User: A glutamine on a strand anchors the site on this target, an archaeal protein with a thioredoxin-like fold.

The target sequence is: MKIEVFHSDPPCKKCQKSSEIAKKVAEEFEDITVEDFGPNDGRFDELGIMMTPTTVIEEQILKQGGVPREEEVRKAIQKFKGD

The starting nanobody is: QVQLQESGGGLVAAGGSLRLSCAASGNGSHKMIKGWYRQAPGKERELVASINLFENTNYADSVKGRFTISRDNAKNTVYLAMASLKPEDTAVYYCAAHRARRSLSLLSGVEDWDYWGQGTQVTVSS

How does the binder meet it?

Advisor: Numbering sequentially along each chain, that glutamine is the target's Gln60, touched by all three binder CDRs. Nearby are the target's strand residues Ile57, Ile61 and Leu62, helical Leu47, Ala76, Lys79 and Phe80, and terminal Asp83. Every structure and every gain, loss or tie here is a computed estimate, not a measurement.

User: What does the binder mutant L53Y/L106F do?

Advisor: Predicted binding is improved, making this the working design. In CDR2, Tyr53 keeps leucine's contacts with the target's Gln60, Lys79 and Phe80, and adds hydrogen bonds to Asp83 and the Lys79 backbone. In CDR3, Phe106 loses touch with the target's Leu47 and Gly48. Tyrosine's hydroxyl-tipped ring is the likelier benefit, though neither swap is isolated.

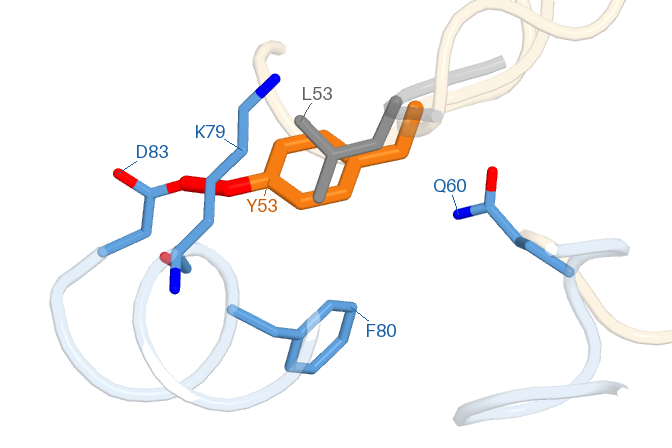
L53Y beside the target's Gln60, Lys79, Phe80 and Asp83, with the old side chain gray, the new one orange and target residues blue. Dashes in these pictures mark polar contacts in a single prediction; only those that persist from model to model count as bonds in the text.

User: And H30Y/F54L/L104E?

Advisor: This brings a large predicted loss. In CDR2, Phe54 nestles among the target's Ile57, Gln60, Leu62, Ala76 and Phe80; the smaller leucine misses Ile57, perhaps underfilling this mostly hydrophobic pocket. In CDR1, Tyr30 lets go of the target's Asp83, and Lys31 of both Phe80 and Asp83. Binder Glu104 newly meets the target's Ile61.

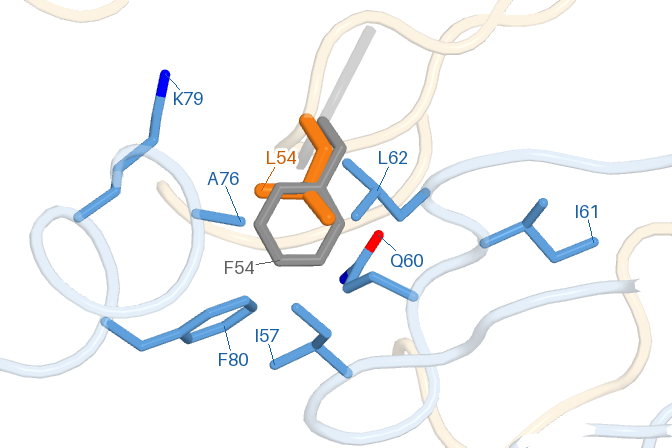
F54L among the target's Ile57, Gln60, Leu62, Ala76 and Phe80.

User: What about Y53L/F106G?

Advisor: Predicted binding is weaker. Binder Leu53 retains the target's Gln60 and Phe80 but gives up Lys79 and Asp83, while Gly106 only grazes the target. Since Phe106 has no steady contact to lose, tyrosine's missing hydrogen bonds are the probable cause.

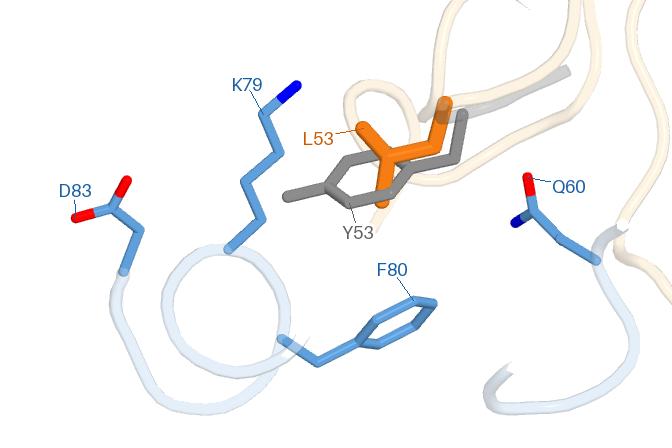
Y53L with the target's Gln60, Lys79, Phe80 and Asp83.

User: How does Y53K/F54L/R102H fare?

Advisor: Predicted binding is greatly reduced. The complex cannot be modelled reliably, so the new contacts are unknown. Both CDR2 rings are gone, which plausibly matters more than replacing CDR3's Arg102, a residue that only brushes the target.

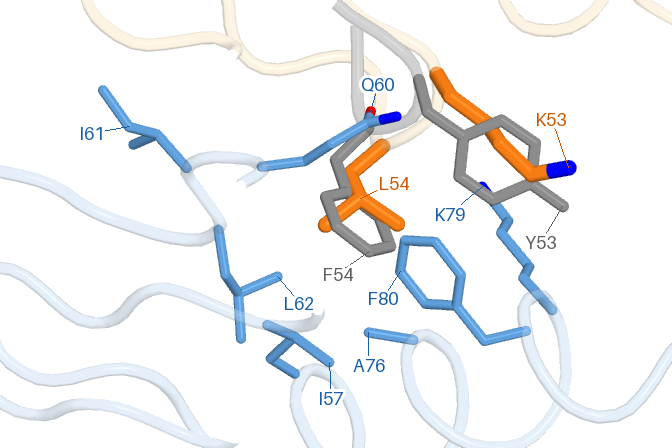
F54L and Y53K near the target's Ile57, Leu62, Lys79 and Phe80.

User: What happens with I33A/F54M?

Advisor: The predicted loss is large, and the binder's placement is uncertain. Methionine is hydrophobic but flexible, and may not replace Phe54's flat ring in the pocket. Alanine also shortens CDR1's Ile33, which lightly touches the target's Gln60.

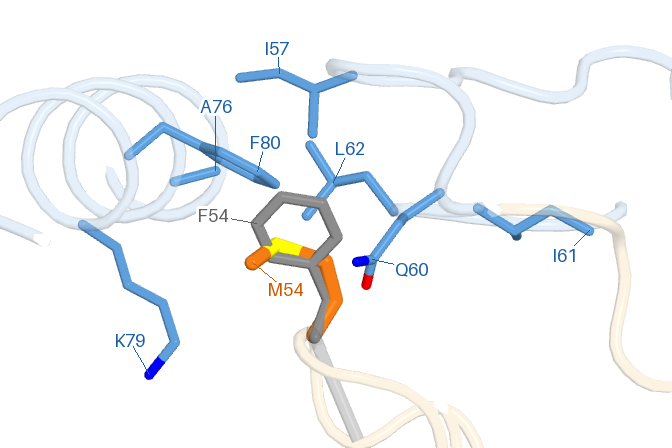
F54M among the target's Ile57, Gln60, Leu62, Ala76 and Phe80.

User: And I33P/N56L?

Advisor: There is a predicted gain, and this mutant becomes the working design. Binder Pro33 sits more firmly against the target's Gln60 than isoleucine does, and may stiffen CDR1. In CDR2, Leu56 forfeits asparagine's hydrogen bonds to the target's Ile61 and Leu62 backbone but still lies against Ile61, a suitably nonpolar partner. Either swap could be responsible.

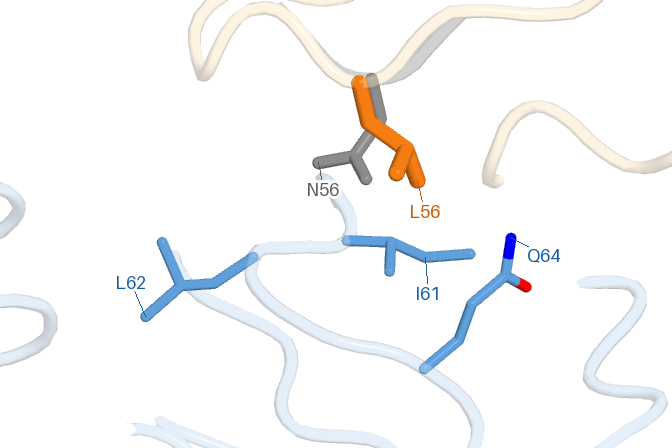
N56L beside the target's Ile61, Leu62 and Gln64.

User: What does N52V/R101I/S103Y do?

Advisor: Predicted binding is much weaker, with no dependable model of the complex. CDR2's Asn52 hydrogen-bonds to the target's Ile61 backbone, which valine's side chain cannot do. CDR3's Ser103 fits against the target's Leu47 and Ile61, where tyrosine may be too bulky. Binder Arg101 has little contact to lose.

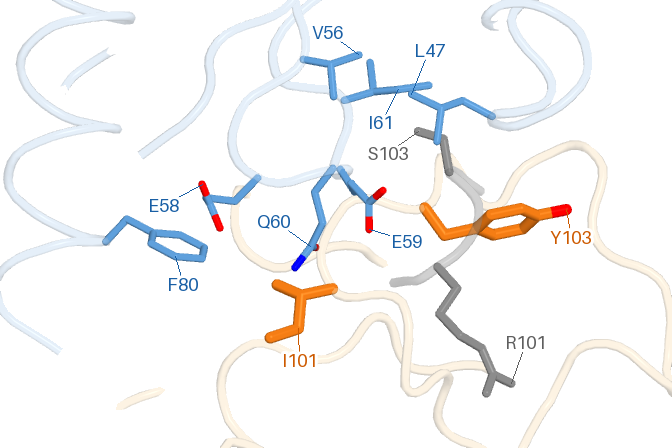
S103Y and R101I, laid onto the earlier pose, near the target's Leu47, Glu59 and Ile61.

User: How about Y53D/F54L/S105E?

Advisor: Predicted binding is sharply reduced, and no trustworthy pose emerges. Both CDR2 rings are removed, and binder Asp53 would bring negative charge toward the target's Asp83. CDR3's Glu105, replacing a serine that skims the target's Gly48, adds more charge to face an already acidic surface.

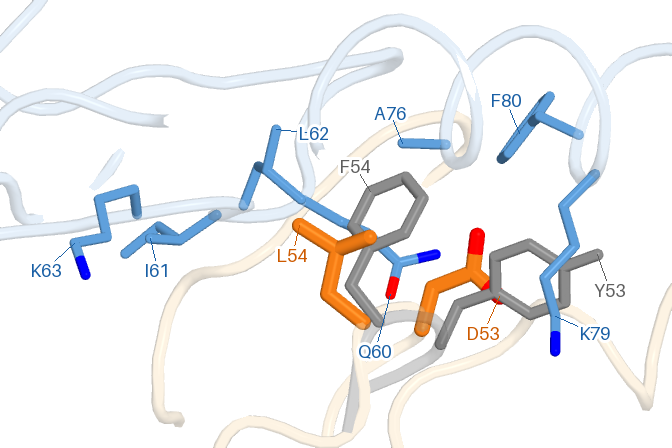
F54L and Y53D, laid onto the earlier pose, near the target's Leu62, Lys79 and Phe80.

User: What comes of H30N/P33A?

Advisor: The result is a predicted loss. Both CDR1 contacts fade: Asn30 hardly reaches the target's Asp83, and Ala33 hardly reaches its Gln60. The smaller side chains probably leave this edge loosely packed.

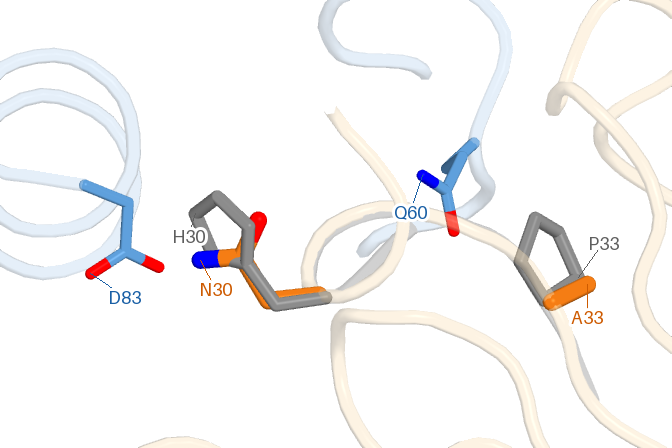
H30N and P33A with the target's Gln60 and Asp83.

User: And L56N/A100D?

Advisor: Predicted binding is reduced. Binder Asn56 regains its hydrogen bonds to the target's backbone, and binder Arg101 forms a salt bridge with the target's Glu58. However, CDR3's Asp100 loses alanine's contact with the target's Gln60. Placing a carboxylate near the target's Glu58 and Glu59 may be costly, as may losing leucine's nonpolar surface.

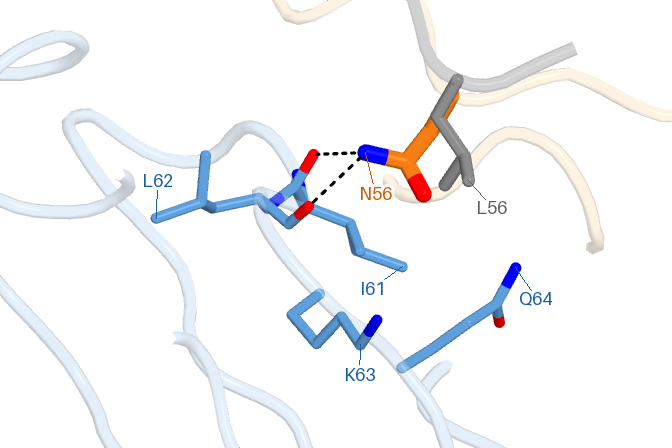
L56N beside the target's Ile61, Leu62, Lys63 and Gln64.

User: What about H30R/E55Y/L104W?

Advisor: Predicted binding is stronger, so these swaps join the working design. Binder Arg30 rests against the target's Asp83, as histidine does, while neither Tyr55 in CDR2 nor Trp104 in CDR3 makes steady contact. The contacts do not explain the gain, though adding arginine and removing glutamate could suit an acidic site.

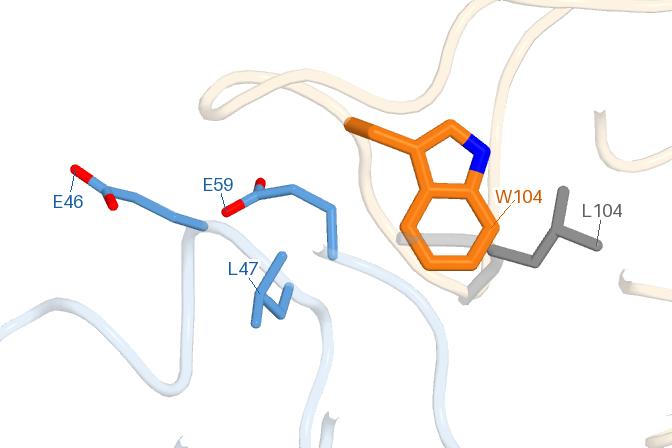
L104W, with the old binder laid onto the new pose, near the target's Glu46, Leu47 and Glu59.

User: How does R101S/S105N compare?

Advisor: Predicted binding is essentially unchanged. Like arginine, binder Ser101 only brushes the target's Glu59, and Asn105 loses serine's faint contact with the target's Leu47 and Gly48. Both CDR3 positions look peripheral.

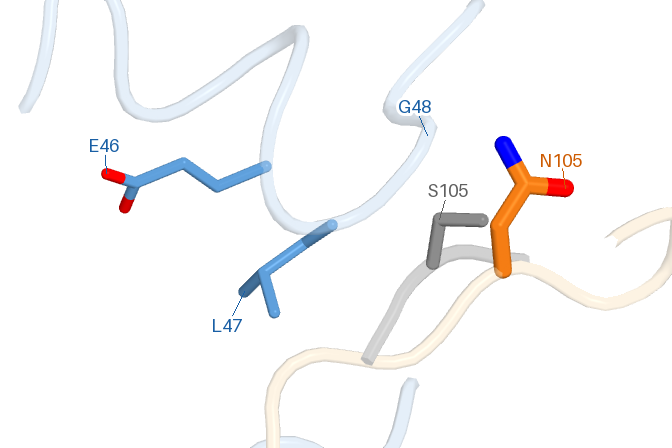
S105N near the target's Glu46, Leu47 and Gly48.

User: And N58Y/R101S/S105N?

Advisor: There is no clear predicted gain or loss. CDR2's position 58 makes no steady contact with either side chain. Binder Asn105 grazes the target's Ile61, and Ser101's backbone hydrogen-bonds to the target's Glu59, without evident benefit.

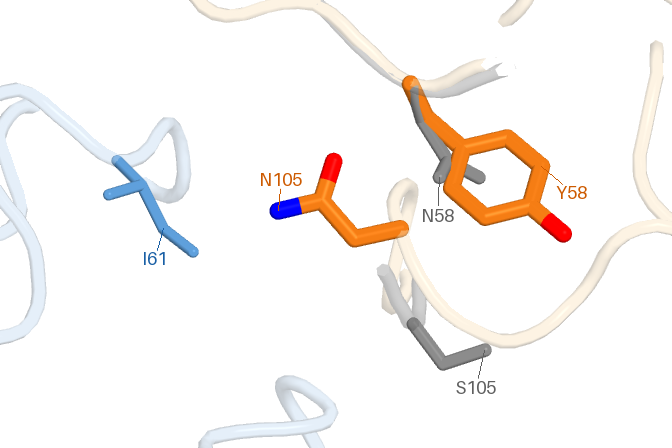
S105N and N58Y, with the old binder laid onto the new pose, and the target's Ile61.

User: What does S105N/G109R do?

Advisor: Predicted binding stays about level. Binder Asn105 now settles against the target's Gly48; its shifting contacts between mutants suggest it has no fixed partner. CDR3's Arg109, like glycine, does not engage the target.

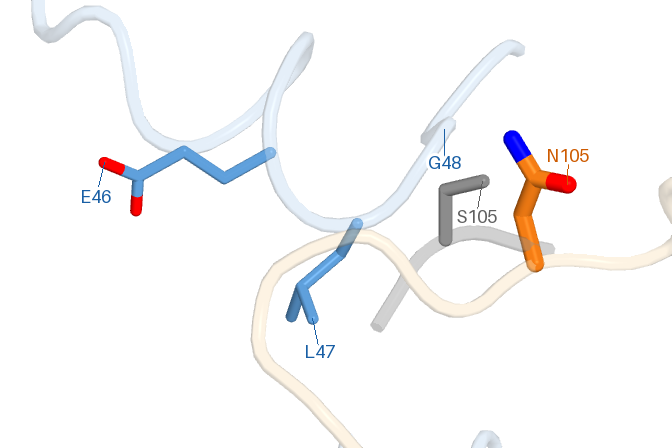
S105N beside the target's Glu46, Leu47 and Gly48.

User: What about H98A/R101S/G109R?

Advisor: This leaves predicted binding much the same. CDR3 positions 98 and 109 have no steady contact before or after, and Ser101 just skims the target's Glu59. Binder Ala100 slips off the target's Gln60, so that contact alone seems dispensable.

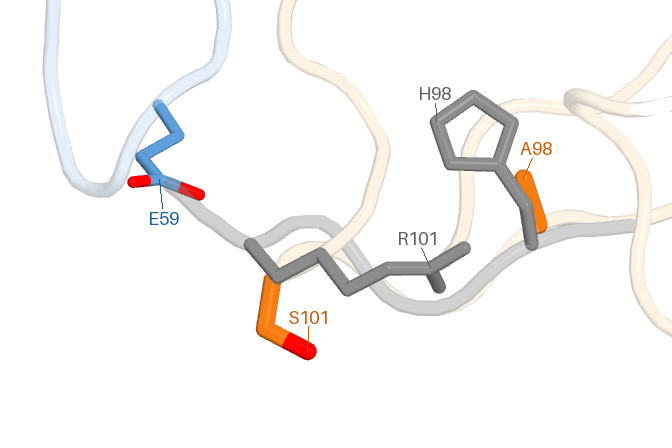
R101S and H98A with the target's Glu59.

User: And N52S/R102G/W104Y?

Advisor: A large predicted loss follows, with the pose unresolved. Binder Ser52 may be too short for asparagine's hydrogen bond to the target's Ile61. Gly102 removes a positive charge near the target's Glu46 and Glu59 and may loosen CDR3. Binder Trp104 has no steady contact to lose.

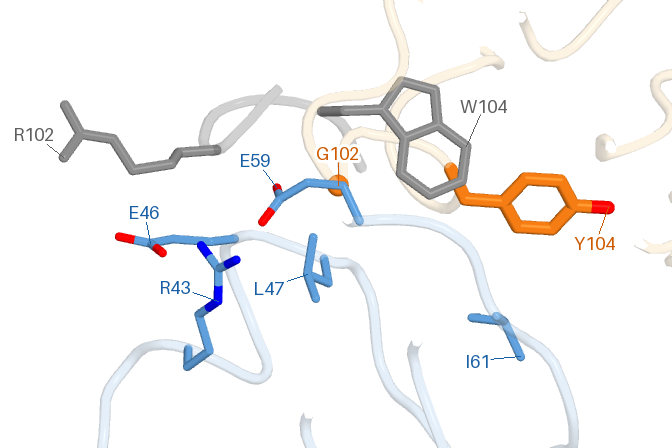
R102G and W104Y, laid onto the earlier pose, near the target's Glu46, Leu47 and Glu59.

User: How does R101S/V110P fare?

Advisor: Predicted binding is about unchanged. Binder Ser101 hydrogen-bonds to the target's Glu59 backbone and leans on its Gln60, apparently adding little. CDR3's Pro110, like valine, makes no steady contact.

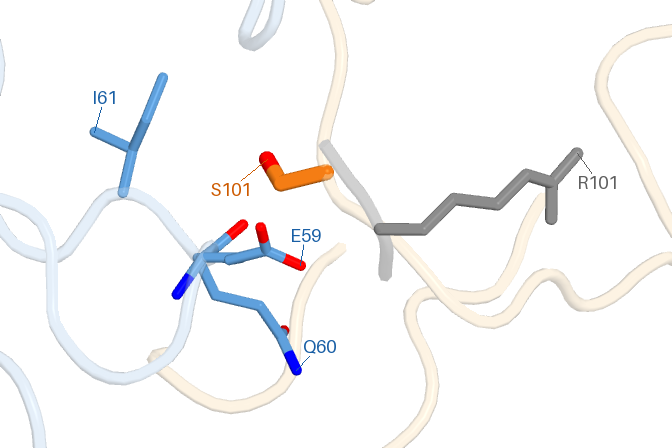
R101S, with the old binder laid onto the new pose, beside the target's Glu59, Gln60 and Ile61.

User: Which design is best overall?

Advisor: The working design carrying H30R/I33P/L53Y/E55Y/N56L/L104W/L106F. Its predicted binding is far stronger than the starting nanobody's, with moderate confidence in the modelled interface.

Its sequence is: QVQLQESGGGLVAAGGSLRLSCAASGNGSRKMPKGWYRQAPGKERELVASINYFYLTNYADSVKGRFTISRDNAKNTVYLAMASLKPEDTAVYYCAAHRARRSWSFLSGVEDWDYWGQGTQVTVSS

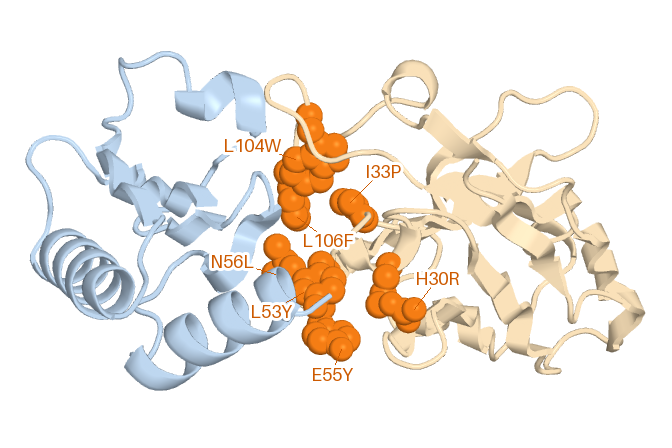
The final complex, with the target pale blue, the binder pale orange and side chains that differ from the start as orange spheres.

User: What does this target want from a binder?

Advisor: The predictions favor an interface centered on CDR2, although every swap comes in combination, so individual roles are inferred. They favor Phe54's ring in the target's hydrophobic pocket, Tyr53 hydrogen-bonding to its Lys79 and Asp83, Asn52 bonding to its Ile61 backbone, and nonpolar Leu56 against its Ile61 and Gln64. In CDR1, they favor Pro33 and the Lys31 backbone at the target's Gln60, with Arg30 by its Asp83.

Binder positions 58, 98, 101, 105, 109 and 110 tolerate some swaps without a predicted gain. The predictions argue against losing either ring at 53 or 54, replacing Asn52, or shrinking residues 30 and 33 together, and, more tentatively, against adding acidic side chains or disturbing Arg102 and Ser103.